The surface that this nanobody covered combined helical stretches, neighbouring strands and loops, with hydrophobic patches bordered by polar side chains. It belonged to a bacterial dinitrogenase iron-molybdenum cofactor biosynthesis domain-containing protein. All structures and binding effects described here were computed, and experiments would be needed to confirm them.

Target sequence: MKKYFKVFYIMLFFTSLLFAEQKKDVNLTKSSCTIAVAAVEETANSQISEIAGKAPYYLIFDEKGILLQSIKNPAQNSRRNSSSLVVDFLVQESCKTVIAGKFGTKMQKQLKANNIQFYEHEGIAKEVLQSFTKK

Starting nanobody: QVQLQESGGGLVQAGGSLRLSCAASGMSFIWLIMGWYRQAPGKEREFVAAINVSGDTKYADSVKGRFTISRDNAKNTVYLQMNSLKPEDTAVYYCAAWRAISEKPDYWGQGTQVTVSS

Computed backbone of the complex, before any changes:
Amino acid sequence: MKKYFKVFYIMLFFTSLLFAEQKKDVNLTKSSCTIAVAAVEETANSQISEIAGKAPYYLIFDEKGILLQSIKNPAQNSRRNSSSLVVDFLVQESCKTVIAGKFGTKMQKQLKANNIQFYEHEGIAKEVLQSFTKK
Amino acid sequence: QVQLQESGGGLVQAGGSLRLSCAASGMSFIWLIMGWYRQAPGKEREFVAAINVSGDTKYADSVKGRFTISRDNAKNTVYLQMNSLKPEDTAVYYCAAWRAISEKPDYWGQGTQVTVSS
Repeated sequence: MKKYFKVFYIMLFFTSLLFAEQKKDVNLTKSSCTIAVAAVEETANSQISEIAGKAPYYLIFDEKGILLQSIKNPAQNSRRNSSSLVVDFLVQESCKTVIAGKFGTKMQKQLKANNIQFYEHEGIAKEVLQSFTKK
Repeated sequence: QVQLQESGGGLVQAGGSLRLSCAASGMSFIWLIMGWYRQAPGKEREFVAAINVSGDTKYADSVKGRFTISRDNAKNTVYLQMNSLKPEDTAVYYCAAWRAISEKPDYWGQGTQVTVSS
């Protein structure tokens, strides 16, 4: 139907934004963010960004390590509170884990207070991610 | 709990302009995708415009060139500037917000009526 095709225009920009009757989602309660990775580029092959609060992008992965979304970090150029704004995002998306090259002491405290696990790593996001999604 | 409140609707003559506003509270606004939908009597709600966290915009074909969406992160507000209004633009306009990874809008406003008379 034409109305379902109108929804498709949105998907190129925002991926999977469906306003029409859904097909069926397996479960609307599916949490989306299991692992967030601070990244220098917007693809899963990106290097992990050194400083969590100032990362150019955040890559959002599900529990199986599939990239759900790459998001340009709007807090990157914040003069203050970039780390707190990133933590607010992680809480908003219900992320369980975040990976970056380094987390400042204030950010670590905020992550702990919100029960978000954090790990410092260097390397390619998808390669490092394999150790967290299991096998 | 996110709350979205629209304002700026009303009655306007064809060819006229209106600016809708939507103030958001209760979540980190800078990380939300913001947008507008509209619903005319007897029709299904349809997409109008959206703006993502990077400021990129998307428009329905029926409003391209006439409507402009923008955001002011300091005021937690998204705007819809509607120019060259036509009677077919008559509808209730709804503000919508998505978390960055959501497939469907997570939050909706209560709507504001726009009526374009000929």

Numbering runs sequentially along each chain, without an antibody scheme. In the starting model, the binder's CDR1 loop placed Trp31 among target Ile71, Asn73, Pro74, Val86 and Phe89, with a hydrogen bond to the Leu85 backbone. CDR2 reached target Tyr9 and Phe13, while CDR3 lay near target Ile60, Gln69 and Glu93. Each trial made several swaps in the parent, the best design up to that point.

## Trial 1: Positions 32, 54 and 102

With Leu32→Ile, Ser54→Thr and Ser102→Phe, the binder was predicted to underperform the parent. Thr54 in CDR2 rested against target Lys72, which serine had only grazed. Ile32 remained marginal at target Gln92, and Phe102, like the serine before it, found no lasting partner. The binder moved, bringing its Val53 onto target Pro74 but taking its Ile101 off Cys33. These small exchanges did not clearly explain the loss.

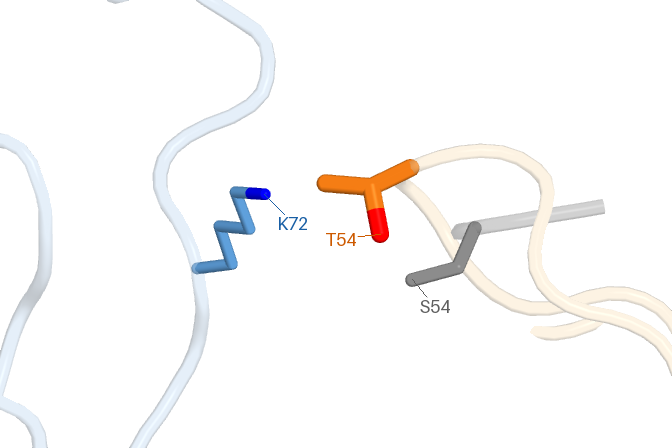
Ser54→Thr beside target Lys72, with the old side chain gray, the new one orange and target residues blue. These views use one predicted model apiece and draw its polar contacts as dashes; some don't hold up in repeat predictions, and the text doesn't count them.

## Trial 2: Positions 27, 32 and 58

Against the parent, the variant with Met27→Tyr, Leu32→Tyr and Lys58→Ala lost heavily on predicted affinity. It could not be placed reliably on the target. Met27 had leaned on target Gln92, with Leu32 at the fringe, so the new rings may have crowded that spot. Alanine also lacked the long chain that Lys58 had laid against target Tyr9 and Phe13.

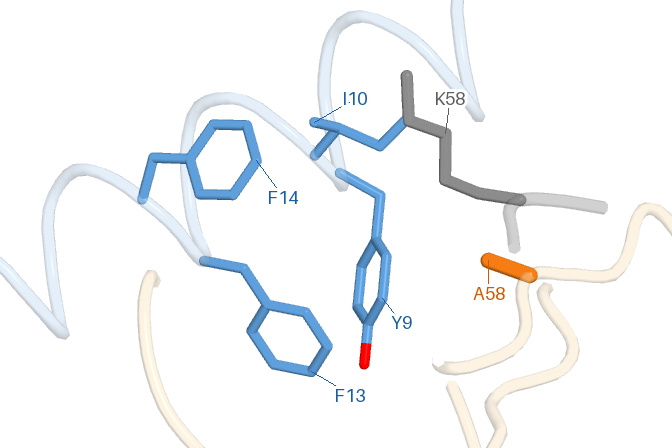
Lys58→Ala with target Tyr9, Ile10, Phe13 and Phe14.

## Trial 3: Positions 31 and 101

Under Trp31→Phe and Ile101→Arg, modelled binding was far worse. No dependable arrangement emerged, leaving only the old contacts as a guide. Phenylalanine is smaller than tryptophan and lacks the ring NH suited to bonding with the target's Leu85 backbone. Arginine brought length and charge where Ile101 had nestled against target Ser32, Cys33 and Ile60. Either swap could have been costly.

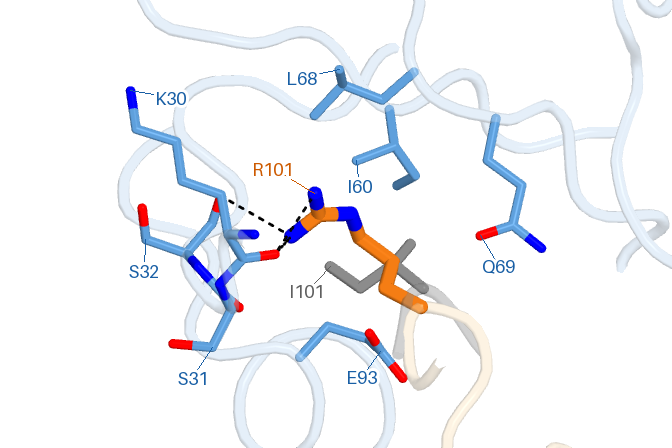
Ile101→Arg near target Ser32, Ile60, Gln69 and Glu93.

## Trial 4: Positions 32, 98 and 103

Leu32→Val, Trp98→Thr and Glu103→Phe together likely favored complex formation, according to the prediction. None made a substantial contact. Val32 still skimmed target Gln92, position 98 stayed unengaged, and position 103 traded a brush with target Ser16 and Leu17 for one with Leu68. However, the binder resettled and its Arg99 formed a salt bridge with target Glu93. Shedding bulk or a negative charge may have let CDR3 sit differently. All three swaps were carried into the new parent.

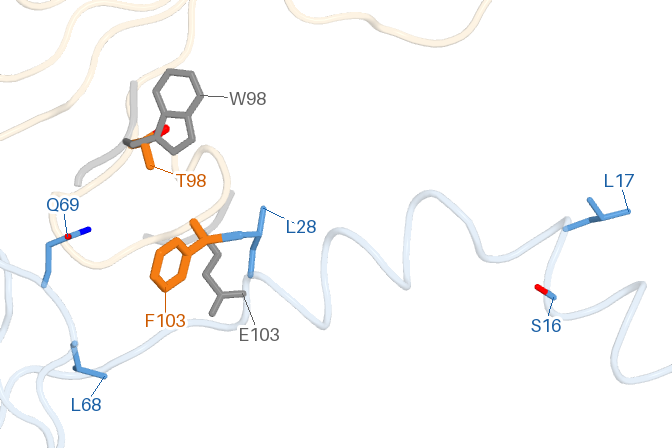
Glu103→Phe and Trp98→Thr with target Ser16, Leu17, Leu28, Leu68 and Gln69.

## Trial 5: Positions 100 and 101

Combining Ala100→Gly with Ile101→Arg gave a binder predicted to fall far short of the parent. Its position on the target was unresolved. Ala100 had touched target Ile71 and hydrogen-bonded through its backbone to Gln69 and Glu93. Glycine can make such bonds, but it loses the methyl group and may have loosened CDR3. Arginine again replaced an isoleucine fitted against target Ile60 and the Ser31 to Cys33 loop.

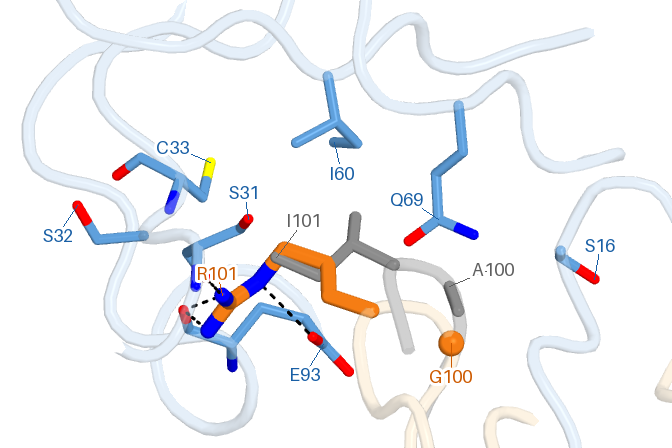
Ile101→Arg and Ala100→Gly near target Ser31, Cys33, Ile60, Gln69 and Glu93.

## Trial 6: Positions 101 and 103

Against the parent, the Ile101→Ser and Phe103→Leu variant won on predicted affinity. Ser101 gave up the isoleucine's packing and hydrogen-bonded to target Glu93 through both backbone and side chain. A small hydroxyl suits a carboxylate at close range, which plausibly helped. Leu103 stayed peripheral, near target Leu17 and Leu28. As the binder adjusted, its Arg99 lost the Glu93 salt bridge and settled against target Gln92, so that bridge appeared dispensable. This variant became the parent.

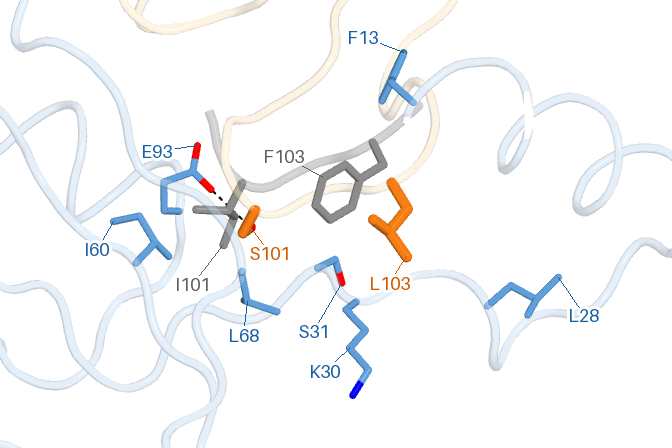
Ile101→Ser and Phe103→Leu with target Leu28, Ser31, Ile60, Leu68 and Glu93.

## Trial 7: Positions 30 and 58

With Ile30→Glu and Lys58→Arg, computed binding was much worse. Ile30 in CDR1 had spanned target Pro74 and Leu85, but glutamate kept only Pro74, placing a charge beside a nonpolar patch. Lys58 had by now been resting on target Ile10, and arginine did not hold that contact despite its matching charge. The repositioned binder brought Val53 onto target Pro74, evidently too little to compensate.

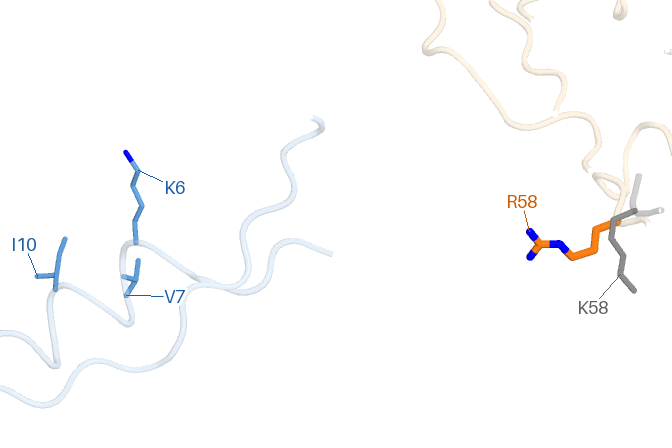
Lys58→Arg with target Lys6, Val7 and Ile10.

## Trial 8: Positions 32 and 103

Val32→Phe with Leu103→Asp was predicted to strongly disfavor complex formation. Phe32 pressed on target Gln92, which valine had hardly reached, while Asp103 drifted from target Leu17 and Leu28 toward Thr29. The binder shifted, losing the backbone hydrogen bond from its Ser28 to Gln92 and the contact of its Ala100 with target Phe89. The larger ring may have gained its contact by displacing more useful ones, although the added charge could also have mattered.

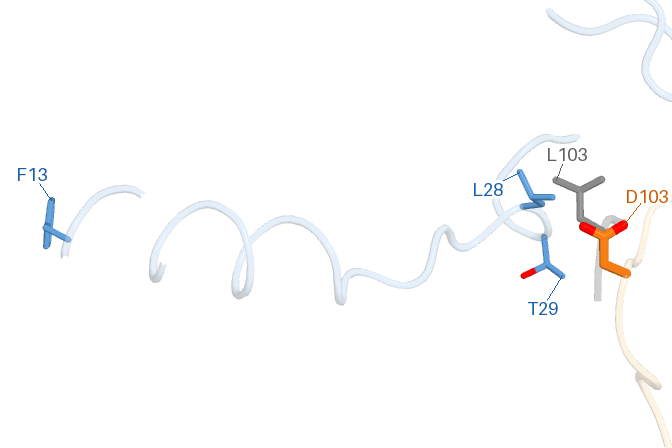
Leu103→Asp with target Phe13, Leu28 and Thr29.

## Trial 9: Positions 31 and 59

Carrying Trp31→Met and Tyr59→Asn, the binder was expected to perform far below the parent. The model offered no trustworthy complex. Methionine is hydrophobic, but has neither the broad ring that had lain among target Ile71, Pro74 and Phe89 nor a donor for the Leu85 backbone. Tyr59 in CDR2 had made no persistent contact, making position 31 the likelier cause, though an effect on the binder's fold remained possible.

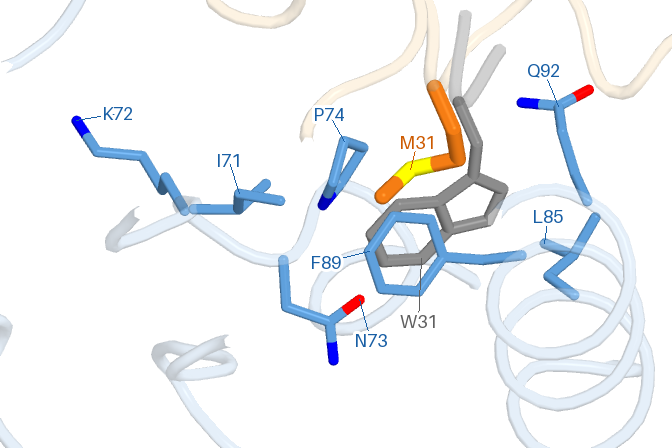
Trp31→Met among target Ile71, Asn73, Pro74, Leu85 and Phe89.

## Trial 10: Positions 28 and 105

Set against the parent, the Ser28→Lys and Pro105→Asn variant lost badly on modelled affinity. Lys28 kept the serine's backbone bond to target Gln92 and added a salt bridge with Asp88. Asn105 faintly met target Ala20 and Glu21, where proline had been unengaged. Yet the binder moved, and its Arg99 no longer lay against Gln92. Exposed salt bridges often yield little because water competes for both charges, and removing proline may have relaxed CDR3.

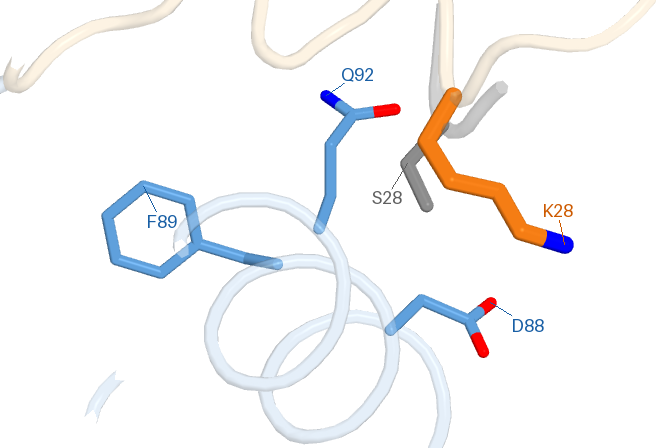
Ser28→Lys with target Asp88, Phe89 and Gln92.

## Trial 11: Positions 101 and 103

Under Ser101→Arg and Leu103→Thr, predicted binding was worse. Arg101 stretched along target Ile60, Leu68 and Glu93 and hydrogen-bonded to Gln69, but the serine's bonds to Glu93 were gone. Thr103 had no stable partner, and binder Ala100 slipped off target Phe89. Arginine could therefore be accommodated here, though its wider reach apparently did not repay these losses.

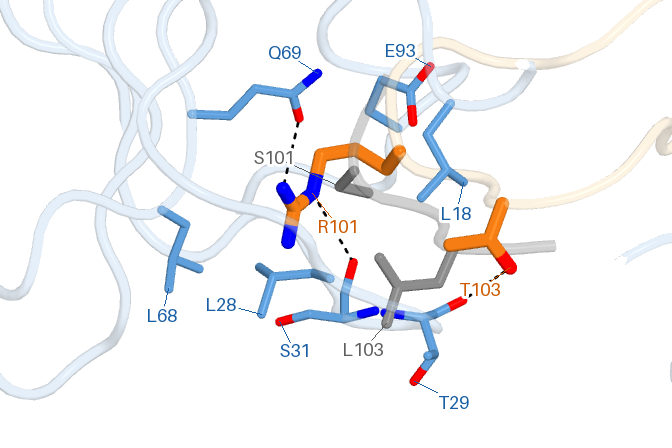
Ser101→Arg and Leu103→Thr with target Leu28, Leu68, Gln69 and Glu93.

## Trial 12: Positions 28 and 59

Ser28→Asp and Tyr59→Arg likely worked strongly against complex formation, as modelled. No convincing placement was found. Ser28 had sat against target Asp88, so aspartate may have brought like charges together. Tyr59 had no regular target partner, and any contribution from replacing it was unclear.

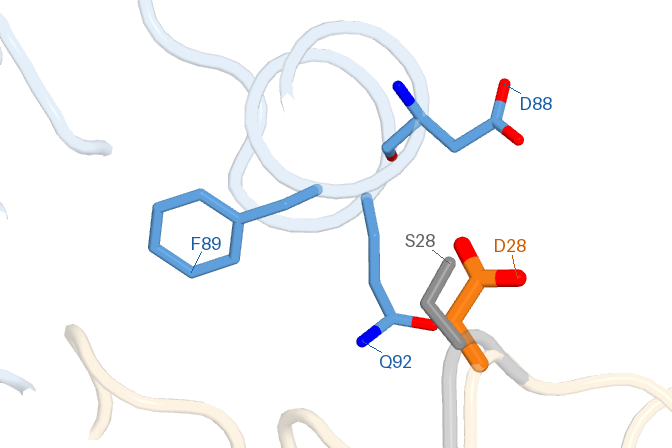
Ser28→Asp with target Asp88, Phe89 and Gln92.

## Trial 13: Positions 31 and 101

With Trp31→Phe and Ser101→Arg, the binder was predicted to trail the parent by a wide margin. Phe31 kept target Pro74 and Phe89 and reached Ala75, as did binder Ile30, but it lost Ile71, Asn73, Val86 and the Leu85 hydrogen bond. Arg101 replaced the serine's Glu93 bonds with packing and a bond to the target's Ser31 backbone, and binder Ala100 again left Phe89. The milder loss with Arg101 in trial 11 suggested an extra cost from Phe31, though position 103 also differed.

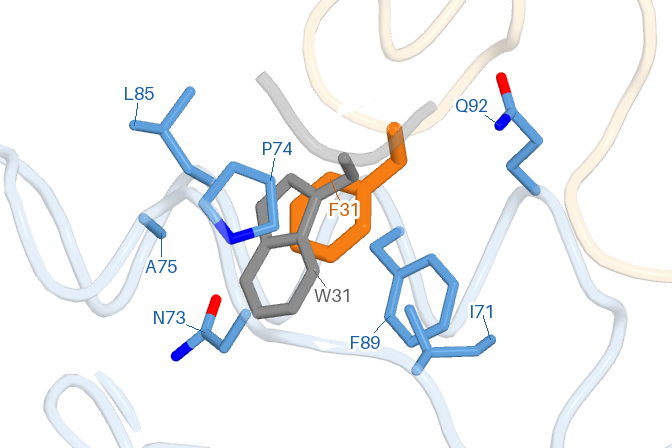
Trp31→Phe among target Ile71, Pro74, Ala75, Leu85 and Phe89.

## Trial 14: Positions 28 and 101

Compared with the parent, the Ser28→Arg and Ser101→Val variant was far behind on predicted affinity. Its binding geometry remained uncertain. Valine had no hydroxyl to offer target Glu93, although the earlier isoleucine showed that a nonpolar residue could occupy position 101. Arginine, despite complementing the charge of target Asp88, may have been too large for the place Ser28 had held.

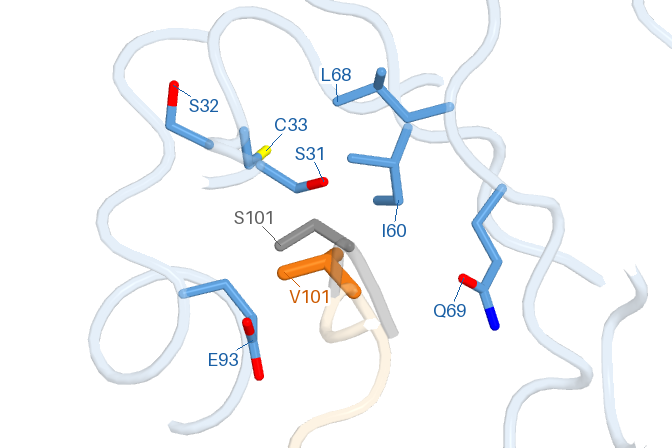
Ser101→Val near target Ser31, Ile60, Gln69 and Glu93.

## Trial 15: Positions 31 and 101

Under Trp31→Asp and Ser101→Lys, computed binding was far poorer. The variant had no credible docked structure. Aspartate replaced a large ring with a small charged group, a poor match for target Ile71, Val86 and Phe89. Lysine could in principle pair with target Glu93, but was unlikely to reproduce the serine's short-range bonds.

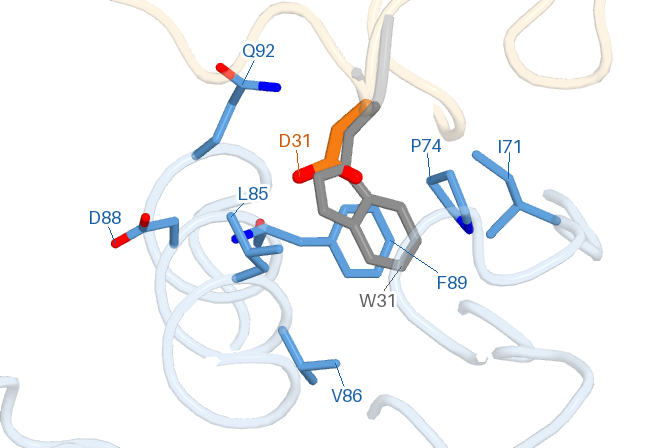
Trp31→Asp, laid onto the earlier design's pose, with target Ile71, Pro74, Leu85, Val86 and Phe89.

## The resulting design

The best design came from trial 6 and differed from the start by Leu32→Val, Trp98→Thr, Ile101→Ser and Glu103→Leu. It was predicted to bind better than the starting nanobody, with moderate confidence in its interface.

Final nanobody: QVQLQESGGGLVQAGGSLRLSCAASGMSFIWVIMGWYRQAPGKEREFVAAINVSGDTKYADSVKGRFTISRDNAKNTVYLQMNSLKPEDTAVYYCAATRASSLKPDYWGQGTQVTVSS

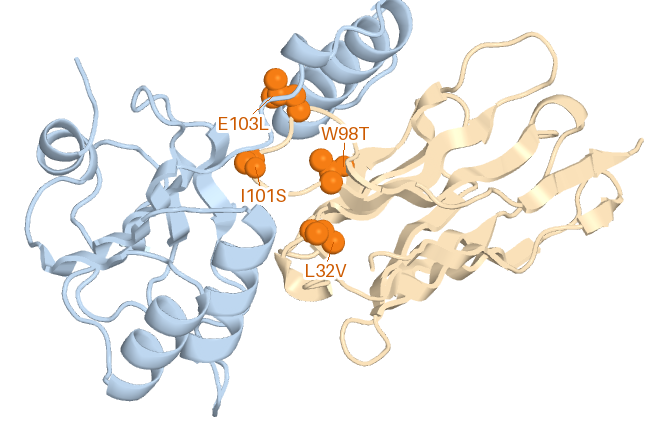
The whole final complex, with the target pale blue, the binder pale orange and side chains that differ from the start as orange spheres.

No swap was tested alone, so preferences at individual positions were inferences. The predictions favored a large aromatic residue with a hydrogen-bond donor, Trp31, at the target patch around Ile71, Pro74, Leu85, Val86 and Phe89, with hydrophobic Ile30 alongside. At target Asp88, Gln92 and Glu93, they favored small binder residues: Ser28 bonding to Gln92, Ala100 touching Phe89 and Ser101 bonding to Glu93, with the longer Arg99 lying along Gln92. Binder Phe47, Ala50 and Lys58 supplied nonpolar contact with target Ile10 and Phe14.

The predictions disfavored variants that replaced Trp31, put a charge at binder positions 28, 30 or 101, or placed an aromatic ring at 32. A new salt bridge or a wider contact did not ensure better predicted binding when existing hydrogen bonds and packing were lost along the way.